A helical minibinder on a bacterial response regulator

The starting design was a minibinder of 65 residues that laid two helices against a response regulator from Eubacteriales, or possibly a single domain of that protein. All structures and outcomes described here were computed, and none was measured.

The target sequence: MKKIVIIDDEYFFRQALIKYVRSFKDEFTVVGDAGNGKLGIELIEQYHPEIILIDISMPQMTGFDVISYIQKQALQTRFIIISGYDKFEYAQKAIQMGVQDFLLKPVTVESLHKSLRQTSERIDQEVKKDQNLEVLDKKKAKLSKLYETFCSITVCKKR

The starting binder sequence: DQEEENAIMLALQEIAVKIKKAKKKYKKNPKAQKALSKAEKILDALFRFLFGEDGTEEELLAAIQ

Predicted structure:
């Protein structure tokens, strides 16, 4: 079950998103929500969510400021931007920053579910890739040791 | 019914988007800001009444006045 933090300065949209995510209860859970970027960062640092739903246009600290700050801390979090503004510059910047998705308000329950599931699948694939690399590294170490043992018995010349 | 709830939620979101756009357009108009903030409070109360566990008709009516 993936943990979600929701960051949006508008109370209504935070509550609407919380209600949508709760309808996916077997897949996702909301561990916190915040009305500004500073509190949002505190929640991310406290709960280490896998996924963050974040608005761009917040006073004082924009959604991009939050994303930039968290990415510098090497936290393994994924961002989905939910914006009321259809600006090409925002979509372009989102791609440059490597966010997982960009959704326009109003958001349907179906579009949010699809975006969350796609993001969750990407997270799972990255975990599986890391696990496979660890298994391969262990196999290489074992094979390397067997080769050294064989060479010490047969006086094999190393490369 | 799930389809009706989703349609109502989407309509309320559209209203919320329009309110935010109006607050930006009339940023330097204190009367407009006050009226738009009241509209936000009504929207929040309506959300709690329709979809929340703790919303009451009395709270909604108080927000409208």

The binder's Leu12, Gln13, Ala16, Leu43 and Phe47 gathered around the target's Phe12. Gln13 also touched the target's Phe13 and Pro106 and hydrogen bonded to its Tyr20 and to the backbone of its Val107. Farther along the first helix, the binder's Lys20 formed salt bridges with the target's Asp9, Glu10 and Asp55. Each round mutated the best design so far.

In the first round, changing lysine 21 to histidine was predicted to be highly beneficial for binding. The lysine, on the first helix, had only grazed the target's Gly84. Histidine hydrogen bonded to that glycine's backbone and rested against the target's Tyr85, although the binder's Leu10 lost contact with the target's Pro106. A compact ring bearing polar nitrogens probably suited this loop better than a long, flexible chain. His21 was carried forward.

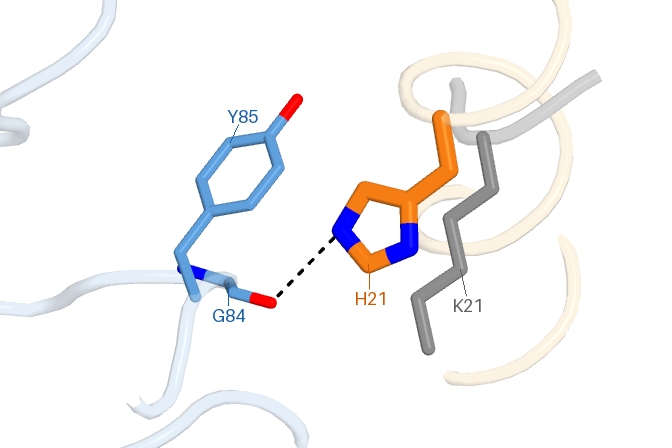
Lysine 21 to histidine beside the target's Gly84 and Tyr85, with the old side chain gray, the new one orange and target residues blue. Each close-up shows one of several predicted models, with close polar atoms joined by dashes; the discussion ignores those that don't recur across predictions.

The second round combined aspartate 44 to isoleucine with phenylalanine 51 to histidine, a probable large impairment. On the second helix, Asp44 had lain against the target's Tyr11, and Phe51 against its Lys19. The variant could not be placed reliably on the target, so its contacts offered no explanation, and neither mutation could be blamed alone.

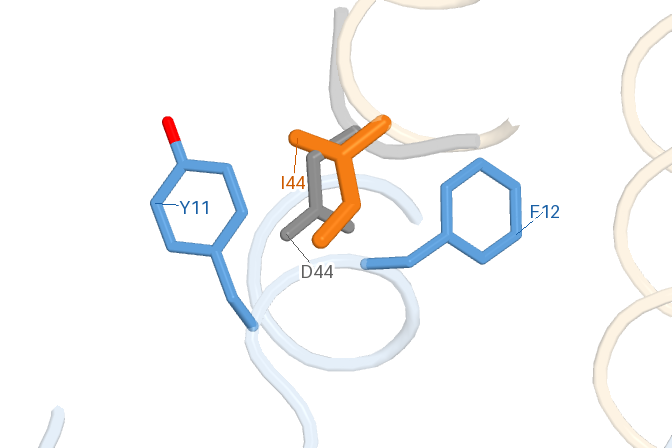
Aspartate 44 to isoleucine, with the target's Tyr11 and Phe12.

The next variant, glutamate 14 to isoleucine, was judged a much weaker binder in the prediction. Both side chains touched the target's Pro106 from the first helix. Some contacts formed elsewhere, but the binder's Lys20 lost its salt bridge to the target's Asp9 and its hold on Ser57. The greasier residue found no new partner, and the position itself did not explain the size of the loss.

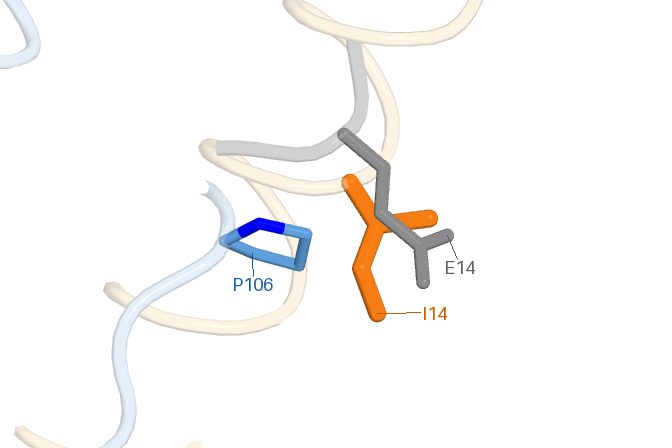
Glutamate 14 to isoleucine, with the target's Pro106.

With glutamine 13 to alanine and arginine 48 to methionine included, the binder was expected to fall far short of the best design so far. No trustworthy arrangement emerged. Alanine could not supply the hydrogen bonds of Gln13, and methionine could not replace the one that Arg48, on the second helix, by then made to the target's Tyr11. Either loss might have mattered.

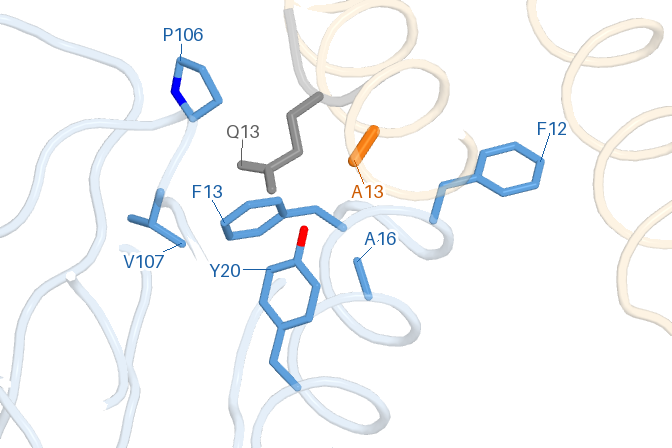
Glutamine 13 to alanine, with the target's Phe12, Phe13, Ala16, Tyr20, Pro106 and Val107.

According to the prediction, asparagine 6 to leucine together with lysine 20 to phenylalanine bound far worse, and the binder's position became uncertain. Asn6 had merely brushed the target's Val109 and Glu110, whereas Lys20 had paired with its Asp9 and Asp55. Putting an uncharged ring among those carboxylates was the more plausible cause, though it was never tested alone.

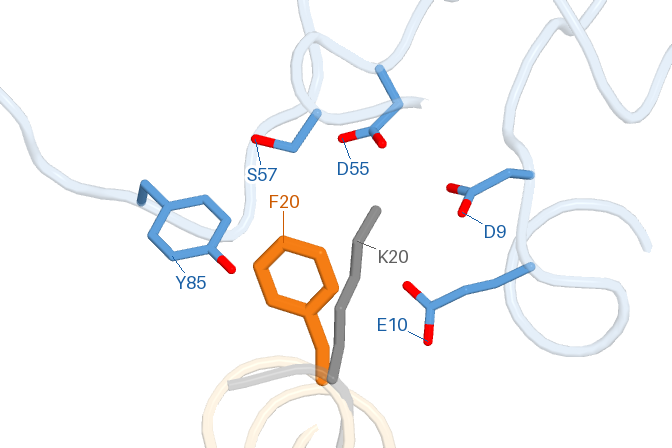
Lysine 20 to phenylalanine, overlaid on the earlier pose, with the target's Asp9, Glu10, Asp55, Ser57 and Tyr85.

In round six, glutamine 13 to phenylalanine with leucine 43 to isoleucine was likely to be very detrimental. No dependable complex was obtained. The pair removed the polar amide of Gln13 and reshaped a side chain that had leaned on the target's Phe12 from the second helix.

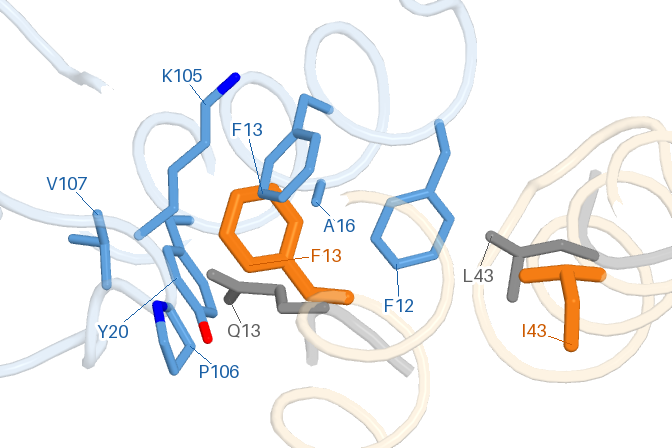
Glutamine 13 to phenylalanine and leucine 43 to isoleucine, overlaid on the earlier pose, with the target's Phe12, Phe13, Ala16, Tyr20, Lys105, Pro106 and Val107.

Leucine 43 to isoleucine was then tried alone and was a probable large setback. The isoleucine did not stay in contact with the target's Phe12, and the binder's Lys20 let go of the target's Asp55 and Ser57. Isoleucine is as hydrophobic as leucine but branches nearer the backbone, which suggested that shape mattered here.

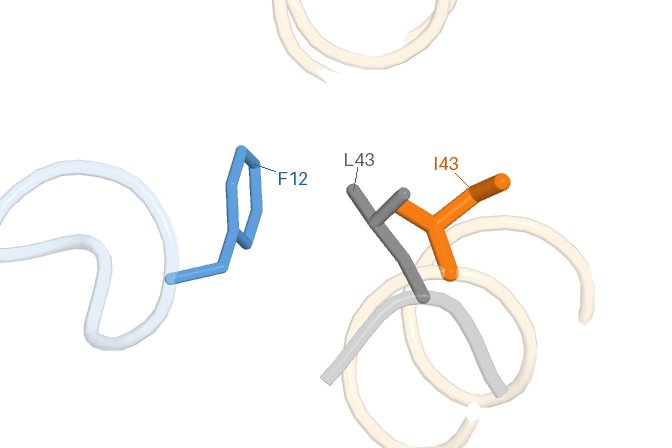
Leucine 43 to isoleucine, with the target's Phe12.

The glutamine 13 to methionine variant was compared next, and its computed binding was far worse. Methionine touched all the same target residues, Phe12, Phe13, Tyr20, Pro106 and Val107, but made neither hydrogen bond. The binder's Arg48 also lost its bond to the target's Tyr11. Because the two side chains are similar in size, the result pointed to a need for the amide.

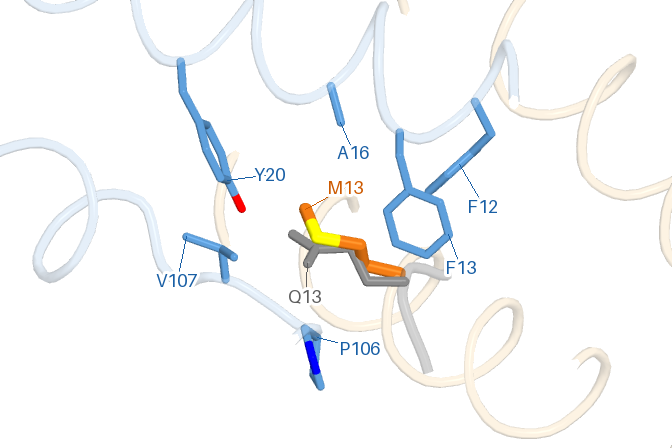
Glutamine 13 to methionine, with the target's Phe12, Phe13, Ala16, Tyr20, Pro106 and Val107.

As long as it carried phenylalanine 47 to tyrosine, the binder was expected to underperform by a wide margin. On the second helix, the phenylalanine had covered the target's Phe12, Gln15 and Ala16. Tyrosine gained a hydrogen bond to the backbone of Gln15 but left Ala16, and the bond from the binder's Arg48 to the target's Tyr11 disappeared. Accommodating the hydroxyl may have cost more than its bond returned.

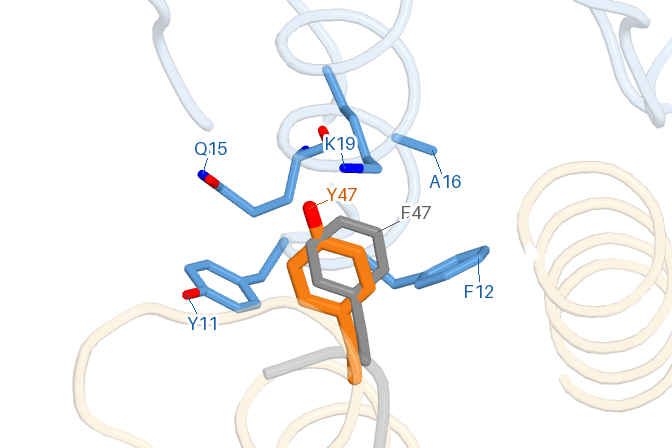
Phenylalanine 47 to tyrosine, with the target's Tyr11, Phe12, Gln15, Ala16 and Lys19.

In round ten, glutamine 13 to tyrosine with alanine 16 to arginine was predicted to bind far more weakly, with no settled placement. Both original residues had sat against the target's Phe12 and Phe13. Two larger side chains, one of them charged, may have crowded this aromatic patch, but their effects could not be separated.

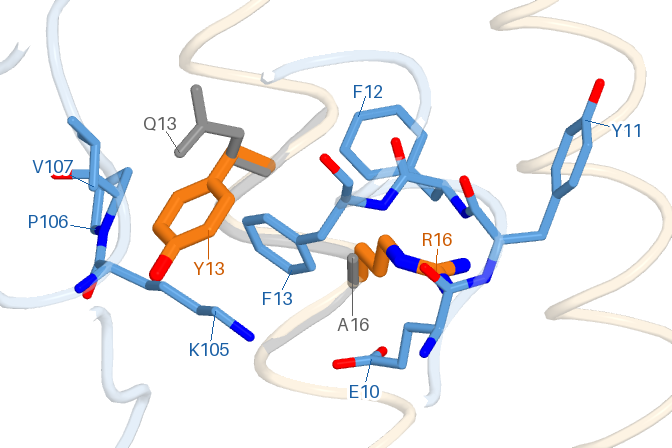
Glutamine 13 to tyrosine and alanine 16 to arginine, overlaid on the earlier pose, with the target's Glu10, Tyr11, Phe12, Phe13, Lys105, Pro106 and Val107.

Leucine 12 to isoleucine, on the first helix, was likely to harm binding severely. The new residue still touched the target's Phe12, but the binder's Val17 came away from the target's Phe13, and the binder's Lys20 from Glu10 and Ser57. The altered shape perhaps shifted how the helix sat.

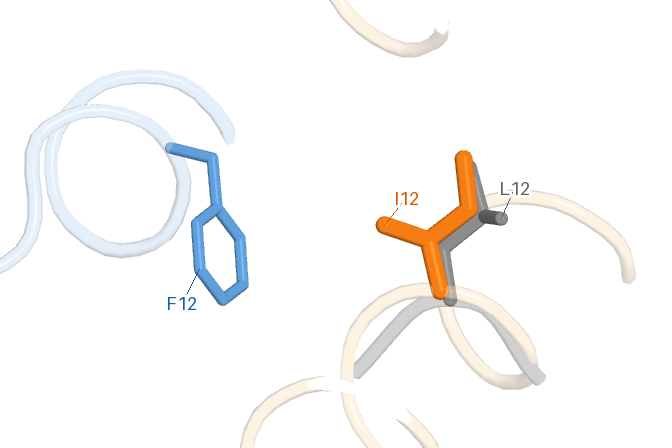
Leucine 12 to isoleucine, with the target's Phe12.

Glutamine 13 to arginine was a probable large loss, and the modelled complex was unreliable. Arginine can donate hydrogen bonds, but it is longer than glutamine and charged. Polarity alone was apparently not enough between the target's Phe12, Phe13 and Tyr20.

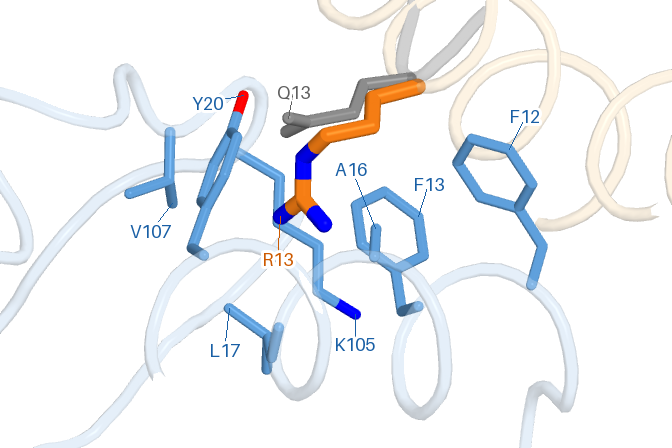
Glutamine 13 to arginine, overlaid on the earlier pose, with the target's Phe12, Phe13, Ala16, Leu17, Tyr20, Lys105 and Val107.

The variant with leucine 12 to tyrosine and leucine 43 to arginine was judged far worse in predicted binding. Both replacements still touched the target's Phe12, and the tyrosine added a hydrogen bond to its backbone and a contact with the target's Ala16. However, the binder's Gln13 lost Phe12, and the binder's Ala16 lost both Phe12 and Phe13. Together the larger residues seemed to pry the central packing apart.

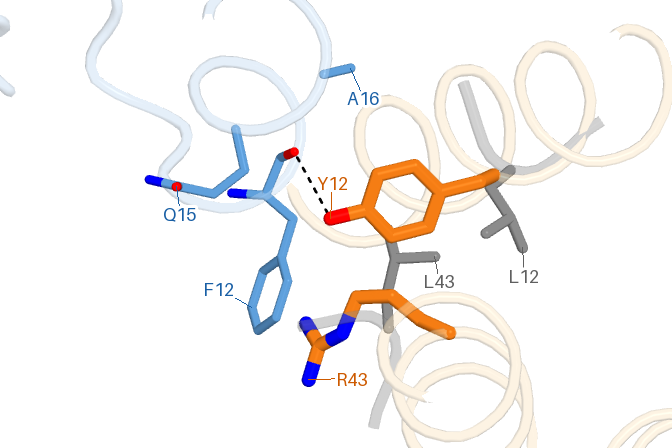
Leucine 12 to tyrosine and leucine 43 to arginine, with the target's Phe12, Gln15 and Ala16.

With lysine 24 to aspartate and asparagine 29 to aspartate, the binder was expected to outbind the best design so far. Lys24, on the first helix, had rested on the target's Tyr85, close to the like charge of its Lys87. Aspartate removed that repulsion and hydrogen bonded to Tyr85, although the binder's Lys20 gave up its salt bridge to the target's Asp55. Position 29, in a loop, made no lasting contact before or after. The contacts thus pointed to Asp24, but no variant isolated it. Both mutations were carried forward.

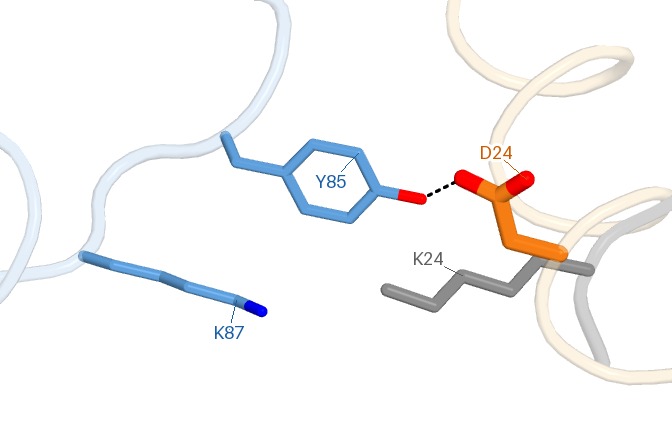
Lysine 24 to aspartate, with the target's Tyr85 and Lys87.

On this new background, glutamate 14 to isoleucine with leucine 43 to isoleucine bound worse, according to the prediction. Ile14 touched the target's Pro106, and this time Ile43 kept contact with its Phe12, while the binder's Arg48 lost its bond to the target's Tyr11. The deficit was smaller than either mutation had caused earlier, and simple loss of contact at position 43 could not account for it.

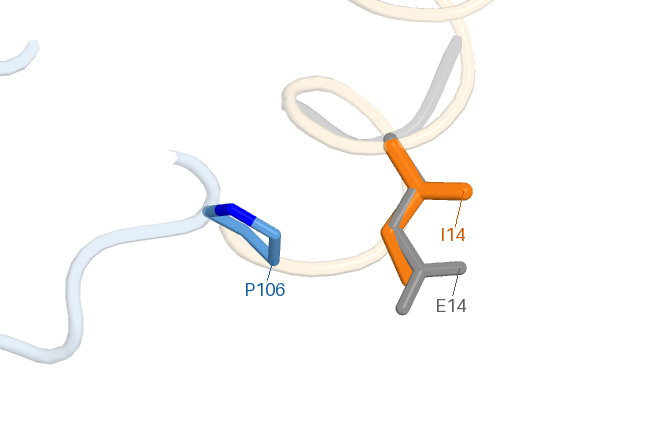
Glutamate 14 to isoleucine, with the target's Pro106.

In round sixteen, methionine 9 to leucine with leucine 10 to valine was likely to be neutral for binding. Early in the first helix, Leu9 kept the target's Lys19 and Tyr20 but lost its Ala16, while Val10 kept the target's Thr108 and added Pro106. Gains and losses may have balanced, and the pair was not retained.

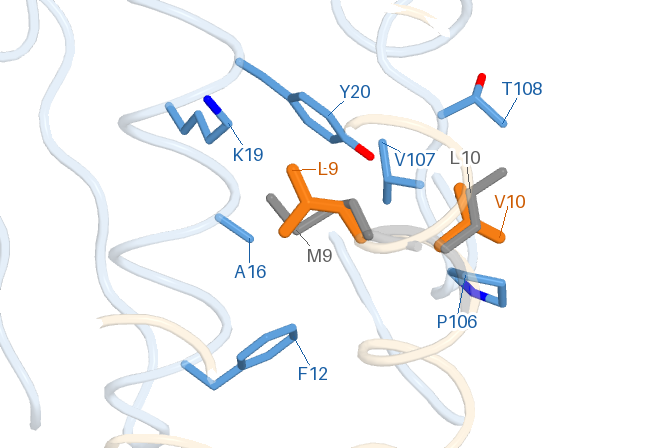
Methionine 9 to leucine and leucine 10 to valine, with the target's Phe12, Ala16, Lys19, Tyr20, Pro106, Val107 and Thr108.

Glutamine 13 to tyrosine with valine 17 to serine was a probable severe impairment, and no credible binding position was found. Besides replacing the amide of Gln13, the pair put a small polar residue where Val17 had met the target's Phe13 and Lys105. The share of each mutation remained unknown.

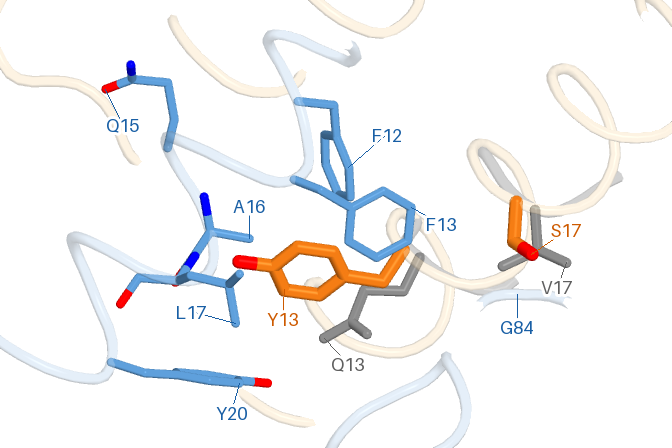
Glutamine 13 to tyrosine and valine 17 to serine, overlaid on the earlier pose, with the target's Phe12, Phe13, Gln15, Ala16, Leu17, Tyr20 and Gly84.

The best design overall came from round fourteen and carried His21, Asp24 and Asp29. It had a confidently modelled interface and was predicted to bind far better than the starting design.

Its sequence: DQEEENAIMLALQEIAVKIKHAKDKYKKDPKAQKALSKAEKILDALFRFLFGEDGTEEELLAAIQ

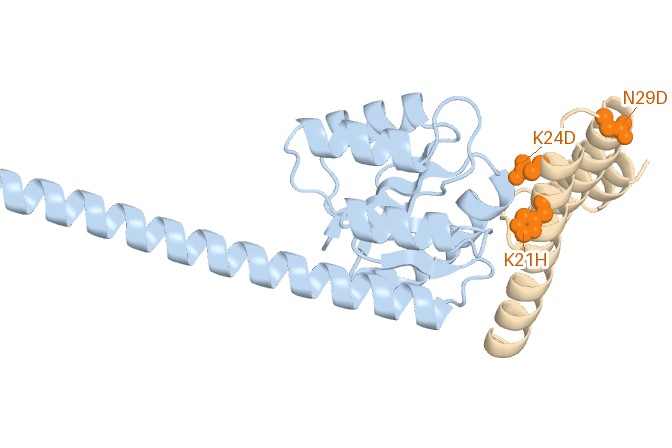
The final complex, with the target pale blue, the binder pale orange and the side chains that differ from the start as orange spheres.

The predictions favored a closely fitted hydrophobic group around the target's Phe12 and Phe13, supplied by the binder's Leu12, Ala16, Val17, Leu43 and Phe47. Within it they favored glutamine at position 13, bonded to the target's Tyr20 and Val107 backbone. They also favored keeping the binder's Glu14 and, on evidence from a paired mutation, its Lys20 facing the target's acidic Asp9 and Glu10. The gains came with polar side chains at the target's Gly84 and Tyr85 loop: histidine at binder position 21 and probably aspartate at 24, in place of a positive charge near the target's Lys87. Binder positions 9 and 10 tolerated a conservative pair of changes. On these predictions, a designer should avoid replacing Gln13, adding bulk or charge around the target's Phe12, or assuming that isoleucine can stand in for leucine, or tyrosine for phenylalanine, in that cluster.